The target is a DUF2750 domain-containing protein from Bacillales.

Target sequence: MLQIRGEIQMNLEIDSQRRYQQFLSRTIQTNEVWGLVNKDGWCVCPSNDFLDTDVMLFWSDRAYANQCAIEEWSNYTPQEIPLTEFIDQWLTGMNEDGLMVGLNWNVQLIGLELEPLKVKADFELKL

Starting minibinder: FDLRAWIRRRGAELFAGLSDEEVEAILRAAMAGDPSGLSYKEAIAYMKMMRQLRKELEEERRQ

Here is the predicted structure of the unmutated complex.
């Protein structure tokens, strides 16, 4: 029982790391970052890890973002941000505002909560 | 409900530290119902404004 739960948690973590690496590689290739937006703004959700902290969500592909436009986000639509603007303005701004970022989360909204400057540094190593 | 009058009442709180151009962009986006063209700084301020507006409208409806 405990070993099976440990294997499930490890598989979710491996999948989340894979999705993050996929985000980095695909956005570098396309120069596109996708979020979800409606008349009230860009999609955010509460952090699972940090009290009173929001996570802003983005995806490497329009289709990945659109798959998450369900339930409470069903009135959201995919919207592109150029990668250079995302790195230079959005990641920097989110760091200054104390926001976390979630990248390529799955449709159950499972994925890494990342510090914006860590993501910026990871991009700088690959570009 | 009068969005422009509300914005005038709340403007000093909502838009502290923003330029006149940034405030104008936010207000145009609000009137259009489309924040997708806003810069990061403008988008965050827009979201804060919309959260406060929704909170106040919900409080009025409950009273």

None of these binders has been made or assayed, so all structures and effects on binding are predictions.

The first design introduces M31E, G37Q and I44M. Binder Ile44 rests against target Met56, while Met31 and Gly37 have no lasting contact. The design is predicted to bind better and becomes the reference, with all three substitutions kept. Met44 still meets Met56, Gln37 grazes target Gln79, and Glu31 has no partner. A flexible methionine may fit this hydrophobic spot more easily, but the contacts hardly change and single out no cause.

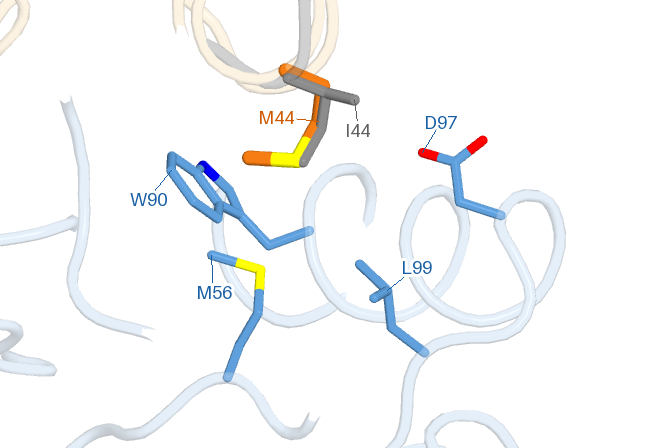
I44M near target Met56, Trp90, Asp97 and Leu99, with the old side chain gray, the new one orange and the target blue. Each close-up shows one of several predicted models, with close polar atoms joined by dashes; the discussion ignores those that don't recur across predictions.

Next come G33M, L38M and Y46M. Binder Gly33 and Leu38 brush target Lys39 and Trp90, respectively. Tyr46 lies along the target's Lys39–Gly41 loop and hydrogen-bonds to the Lys39 backbone. Predicted affinity is far lower, and the binder cannot be placed reliably. Methionine has neither tyrosine's ring nor its hydroxyl, which may account for part of the loss.

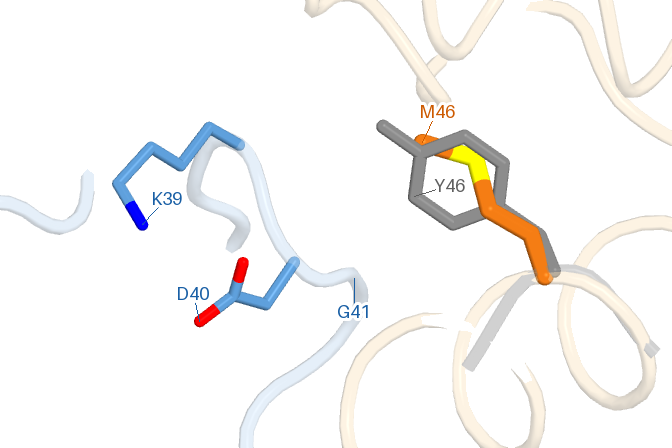
Y46M beside target Lys39, Asp40 and Gly41.

P35L, L38K, M47I and M50Q alter binder residues that meet the target at Val37–Lys39, Trp90, Gly41–Trp42 and Asp40, respectively. This design scores far below the reference and has no dependable bound structure. Losing proline may loosen the binder's loop, and lysine brings charge to a nonpolar contact.

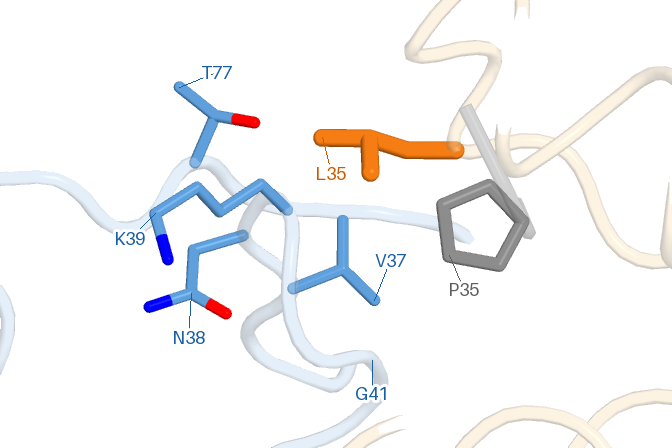
P35L with target Val37, Asn38, Lys39 and Gly41.

Another design combines Y46R, M47I and R54E. Binder Tyr46 and Met47 cover the target's Lys39–Trp42 loop, and Arg54 forms a salt bridge with its Asp40. The predicted effect is strongly negative, leaving the binding mode unresolved. Glutamate would repel Asp40 where arginine attracted it, though the other substitutions could matter as much.

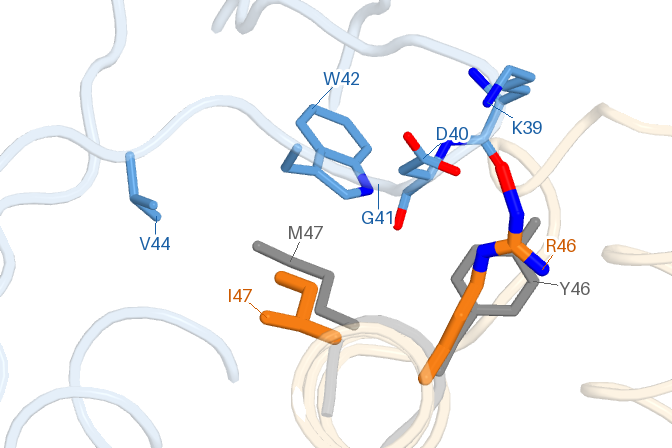
Y46R and M47I alongside target Lys39 to Trp42 and Val44.

S36N, Y46P and M47K replace the binder's contact with target Gln79 and its two residues spanning target Lys39–Trp42. The modelled interaction gets much weaker, with no trustworthy placement. Proline probably distorts the binder's third helix, while lysine is a poor stand-in for methionine against tryptophan.

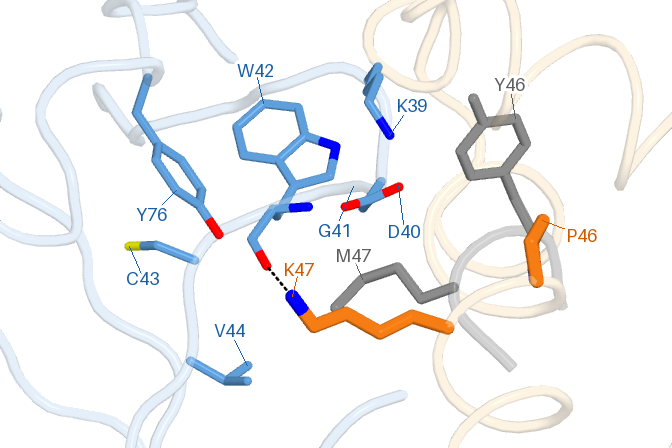
M47K and Y46P near target Lys39 to Val44 and Tyr76.

G33Y, M47F, M50K and R54N follow. Binder Gly33 skims target Lys39, Met47 contacts Gly41 and Trp42, and Met50 and Arg54 both engage Asp40. This design is predicted to bind worse. Tyr33 now leans on target Lys39, and Lys50 forms a salt bridge with Asp40 but sits near Lys39's like charge. Phe47 only grazes target Asp40 and Val44, Asn54 just reaches Asp40, and binder Tyr46 leaves Gly41. The replacement salt bridge apparently cannot make up for the looser fit.

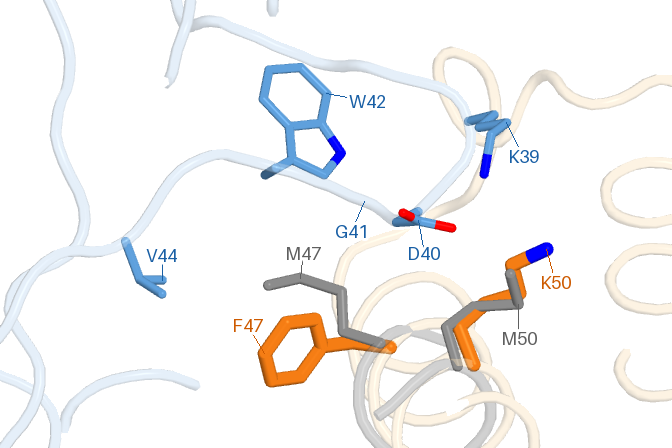
M47F and M50K with target Lys39 to Trp42 and Val44.

P35L, S36L and L38Y all fall in one binder loop, whose original residues touch target Val37–Lys39, Gln79 and, faintly, Trp90. Predicted affinity drops sharply. Leu35 keeps only target Val37, Leu36 has no stable partner, and Tyr38 brushes Glu85. Binder Ala43 settles against target Trp90, but Met47 loses Gly41 and Trp42, and Tyr40 loses its hydrogen bond to the Met94 backbone. The bulkier loop seems to shift the neighbouring helix.

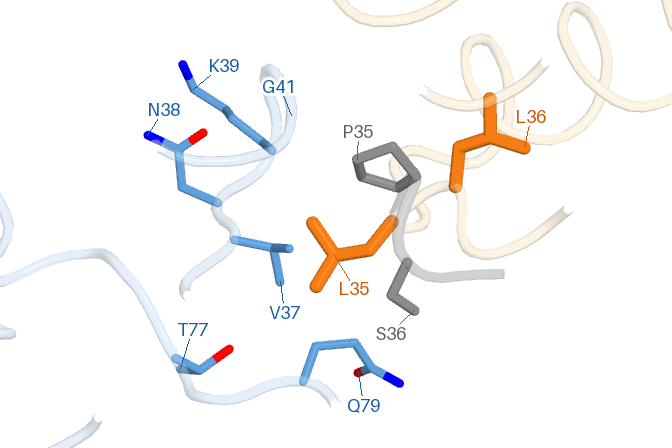
P35L and S36L near target Val37, Asn38, Lys39 and Gln79.

The next substitutions are S36H, Y40H, Y46L and R54I. Binder Tyr40 nestles among target Trp90, Gly93, Met94 and Asp97, hydrogen-bonding to Asp97 and the Gly93 and Met94 backbone. Ser36 meets target Gln79, while Tyr46 and Arg54 hold the Lys39–Gly41 loop. The design scores far below the reference, and its position on the target is uncertain. Histidine is probably too short to reproduce Tyr40's bonds, and leucine and isoleucine offer no polar side-chain groups.

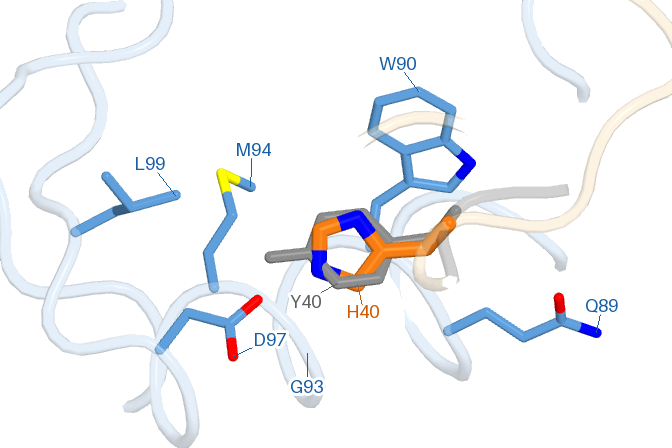
Y40H, superimposed on the earlier design's pose, near target Trp90, Gly93, Met94 and Asp97.

With Y40W, A43Y, M44V and R54K, the binder residues replaced are Tyr40 at the target's Trp90–Asp97 patch, Ala43 lightly touching Trp42 and Trp90, Met44 on Met56, and Arg54 paired with Asp40. The modelled interaction becomes far weaker. Trp40 contacts target Met56, Gln89, Trp90, Gly93 and Met94, but without tyrosine's hydrogen bonds. Tyr43 lies against target Gly41 and Trp42, hydrogen-bonding to the Trp42 backbone. Val44 just reaches target Asp97, Lys54 finds no partner, and binder Tyr46 loses its packing along Lys39–Gly41. The added bulk may crowd out the original fit.

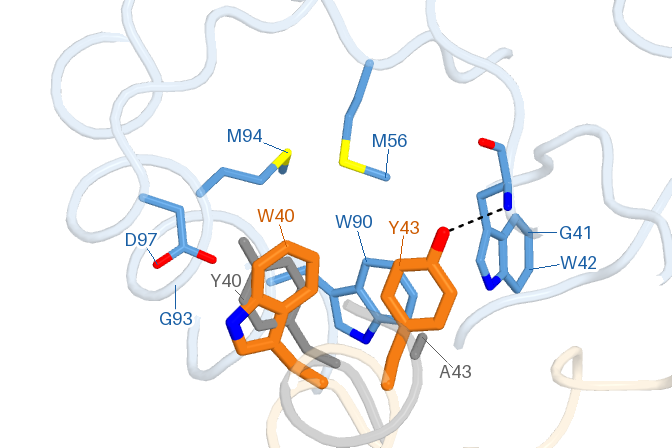
Y40W and A43Y among target Gly41, Trp42, Met56, Trp90 and Met94.

L3F, R9E, A12G and S19T change the binder's first helix and the loop after it, where none of the four residues has a lasting target contact. The predicted effect is positive, and this design becomes the reference with all four retained. The new residues also stay off the target, so contacts do not explain the gain. An effect on the binder's own fold or overall charge is possible.

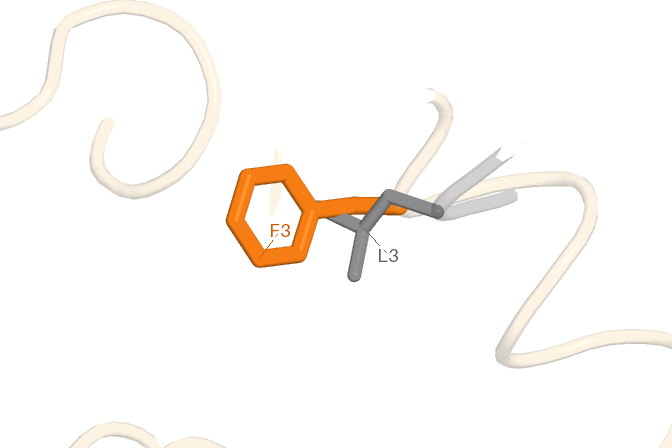
L3F, with no target residue close enough to be drawn.

A further design carries L38T, Y40L, A43V and R51H. Binder Tyr40 is hydrogen-bonded into the target's Trp90–Asp97 patch, Leu38 and Ala43 skim Trp90, Ala43 also grazes Trp42, and Arg51 has no regular partner. It is predicted to bind far worse, and no reliable complex emerges. Leucine's lack of a ring and hydroxyl at position 40 is a plausible contributor.

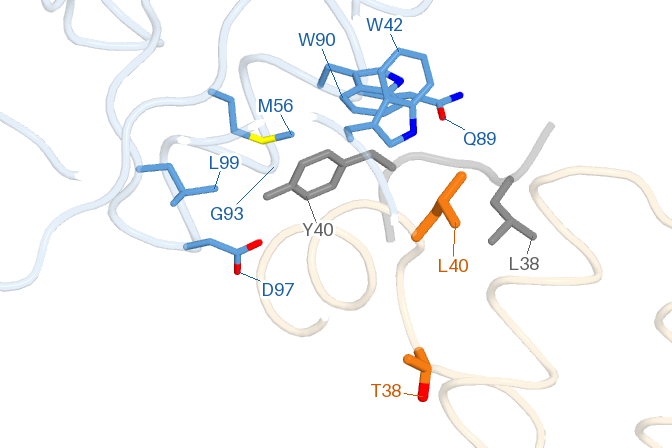
Y40L and L38T, overlaid on the earlier design's pose, near target Trp42, Met56, Trp90 and Asp97.

P35E, S39H and Y46R replace binder Pro35 on target Val37–Lys39, Ser39 at the edge of Glu85, Gln89 and Trp90, and Tyr46 along Lys39–Gly41. Predicted affinity is much lower. Glu35, His39 and Arg46 hydrogen-bond to target Trp42, Glu85 and the Lys39 backbone, respectively. However, the packing supplied by both rings is gone, binder Ser36 leaves target Gln79, and Met47 leaves Trp42. Hydrogen bonds alone seem a poor exchange for close fit.

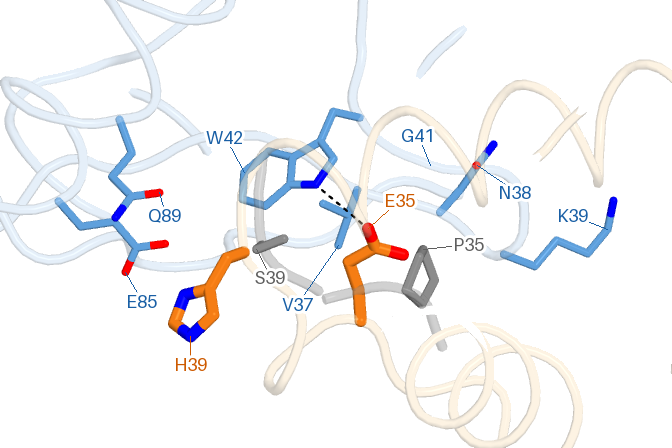
P35E and S39H with target Val37 to Lys39, Trp42 and Glu85.

Y40R, A43N, M44W and Y46N rework the binder's third helix, where the old residues face the target's Trp90–Asp97 patch, Trp42 and Trp90, Met56, and Lys39–Gly41, respectively. The result scores far below the reference, without a credible binding mode. Removing both tyrosines while enlarging positions 43 and 44 probably spoils the helix's fit.

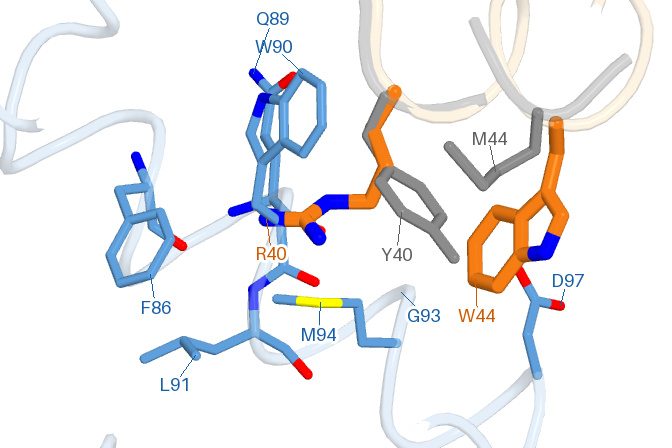
Y40R and M44W, laid over the earlier design's pose, near target Gln89, Trp90, Met94 and Asp97.

In the design with P35W, Q37L and Y40H, the binder gives up Pro35 on target Val37–Lys39, Gln37 just touching Gln79, and Tyr40 at Trp90–Asp97. The predicted effect is heavily negative, and the docking is uncertain. Histidine again may fall short of tyrosine's partners, and tryptophan may overfill proline's place.

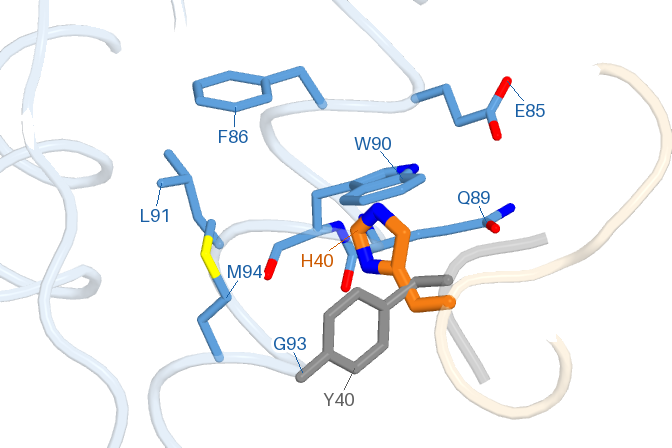
Y40H, superimposed on the earlier design's pose, beside target Gln89, Trp90, Gly93 and Met94.

G33Y, Y40L, A43I and R54N affect the binder's light contacts with target Lys39 (Gly33) and Trp42 and Trp90 (Ala43), along with Tyr40's hydrogen bonds and Arg54's salt bridge to Asp40. The modelled interaction weakens greatly, and no placement is convincing. Losing polar links at two separate sites is a likely cause.

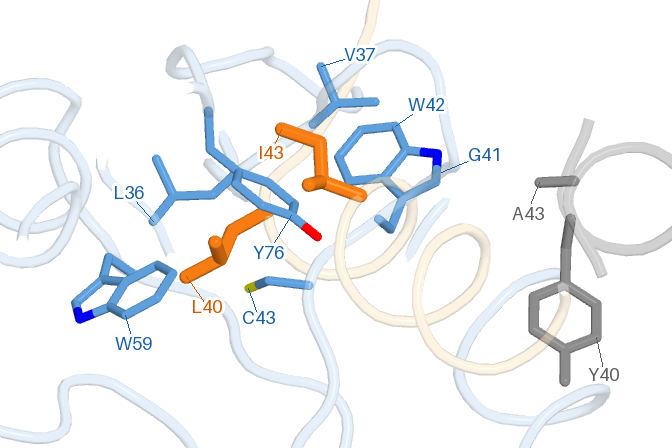
Y40L and A43I, overlaid on the earlier design's pose, near target Val37, Gly41, Trp42 and Tyr76.

Q37M, L38F, S39Y and R54I change three binder loop residues that skim target Gln79, Glu85, Gln89 and Trp90, and the arginine paired with Asp40. The design is predicted to bind much worse. Phe38 contacts target Ile81 and Pro82 and makes a backbone hydrogen bond to Trp90, Tyr39 rests on Glu85, and Met37 and Ile54 only graze Trp42 and Asp40, respectively. Binder Tyr40 trades packing on target Asp97 for Gln89, and Ala43 closes on Trp42 and Trp90, while Pro35 and Ser36 lose Val37 and Gln79. The larger side chains appear to reseat the binder, and the salt bridge is gone.

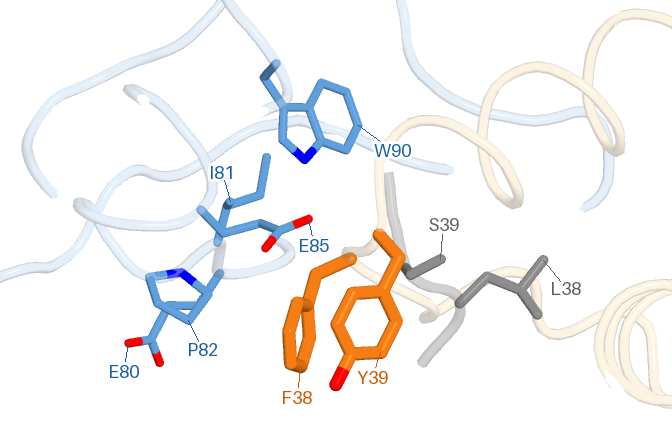
L38F and S39Y, with the old binder laid onto the new pose, near target Ile81, Pro82, Glu85 and Trp90.

The best design overall carries L3F, R9E, A12G, S19T, M31E, G37Q and I44M. It is predicted to bind better than the starting minibinder, with a confidently modelled interface.

Final sequence: FDFRAWIRERGGELFAGLTDEEVEAILRAAEAGDPSQLSYKEAMAYMKMMRQLRKELEEERRQ

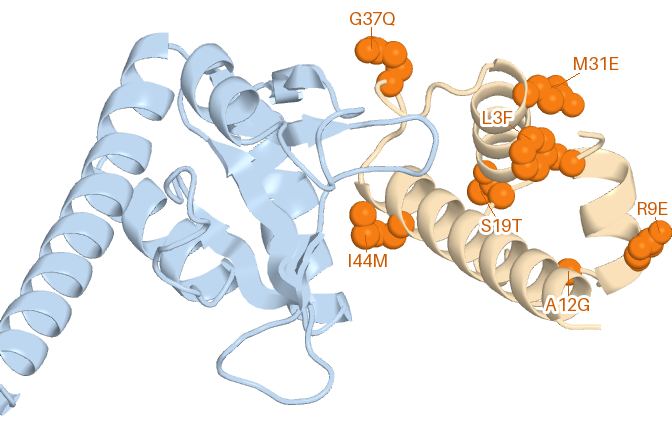
The final complex, with the target pale blue, the binder pale orange and side chains that differ from the start as orange spheres.

The predictions favor a binder that holds two areas of this target. At the helical Trp90–Asp97 patch, they favor tyrosine at binder position 40, for both packing and hydrogen bonds, with a hydrophobic Met44 against nearby target Met56. Along the target's Val37–Trp42 stretch, they favor the rings of binder Pro35 and Tyr46, flexible nonpolar Met47 and Met50, and Arg54 opposite target Asp40. Small residues at binder positions 36, 39 and 43 appear to preserve the fit.

They disfavor replacing either tyrosine, crowding the binder's 35–39 loop, putting proline in its third helix, or giving up packing for new polar contacts. Since every design combines several substitutions, these preferences for individual positions remain inferences.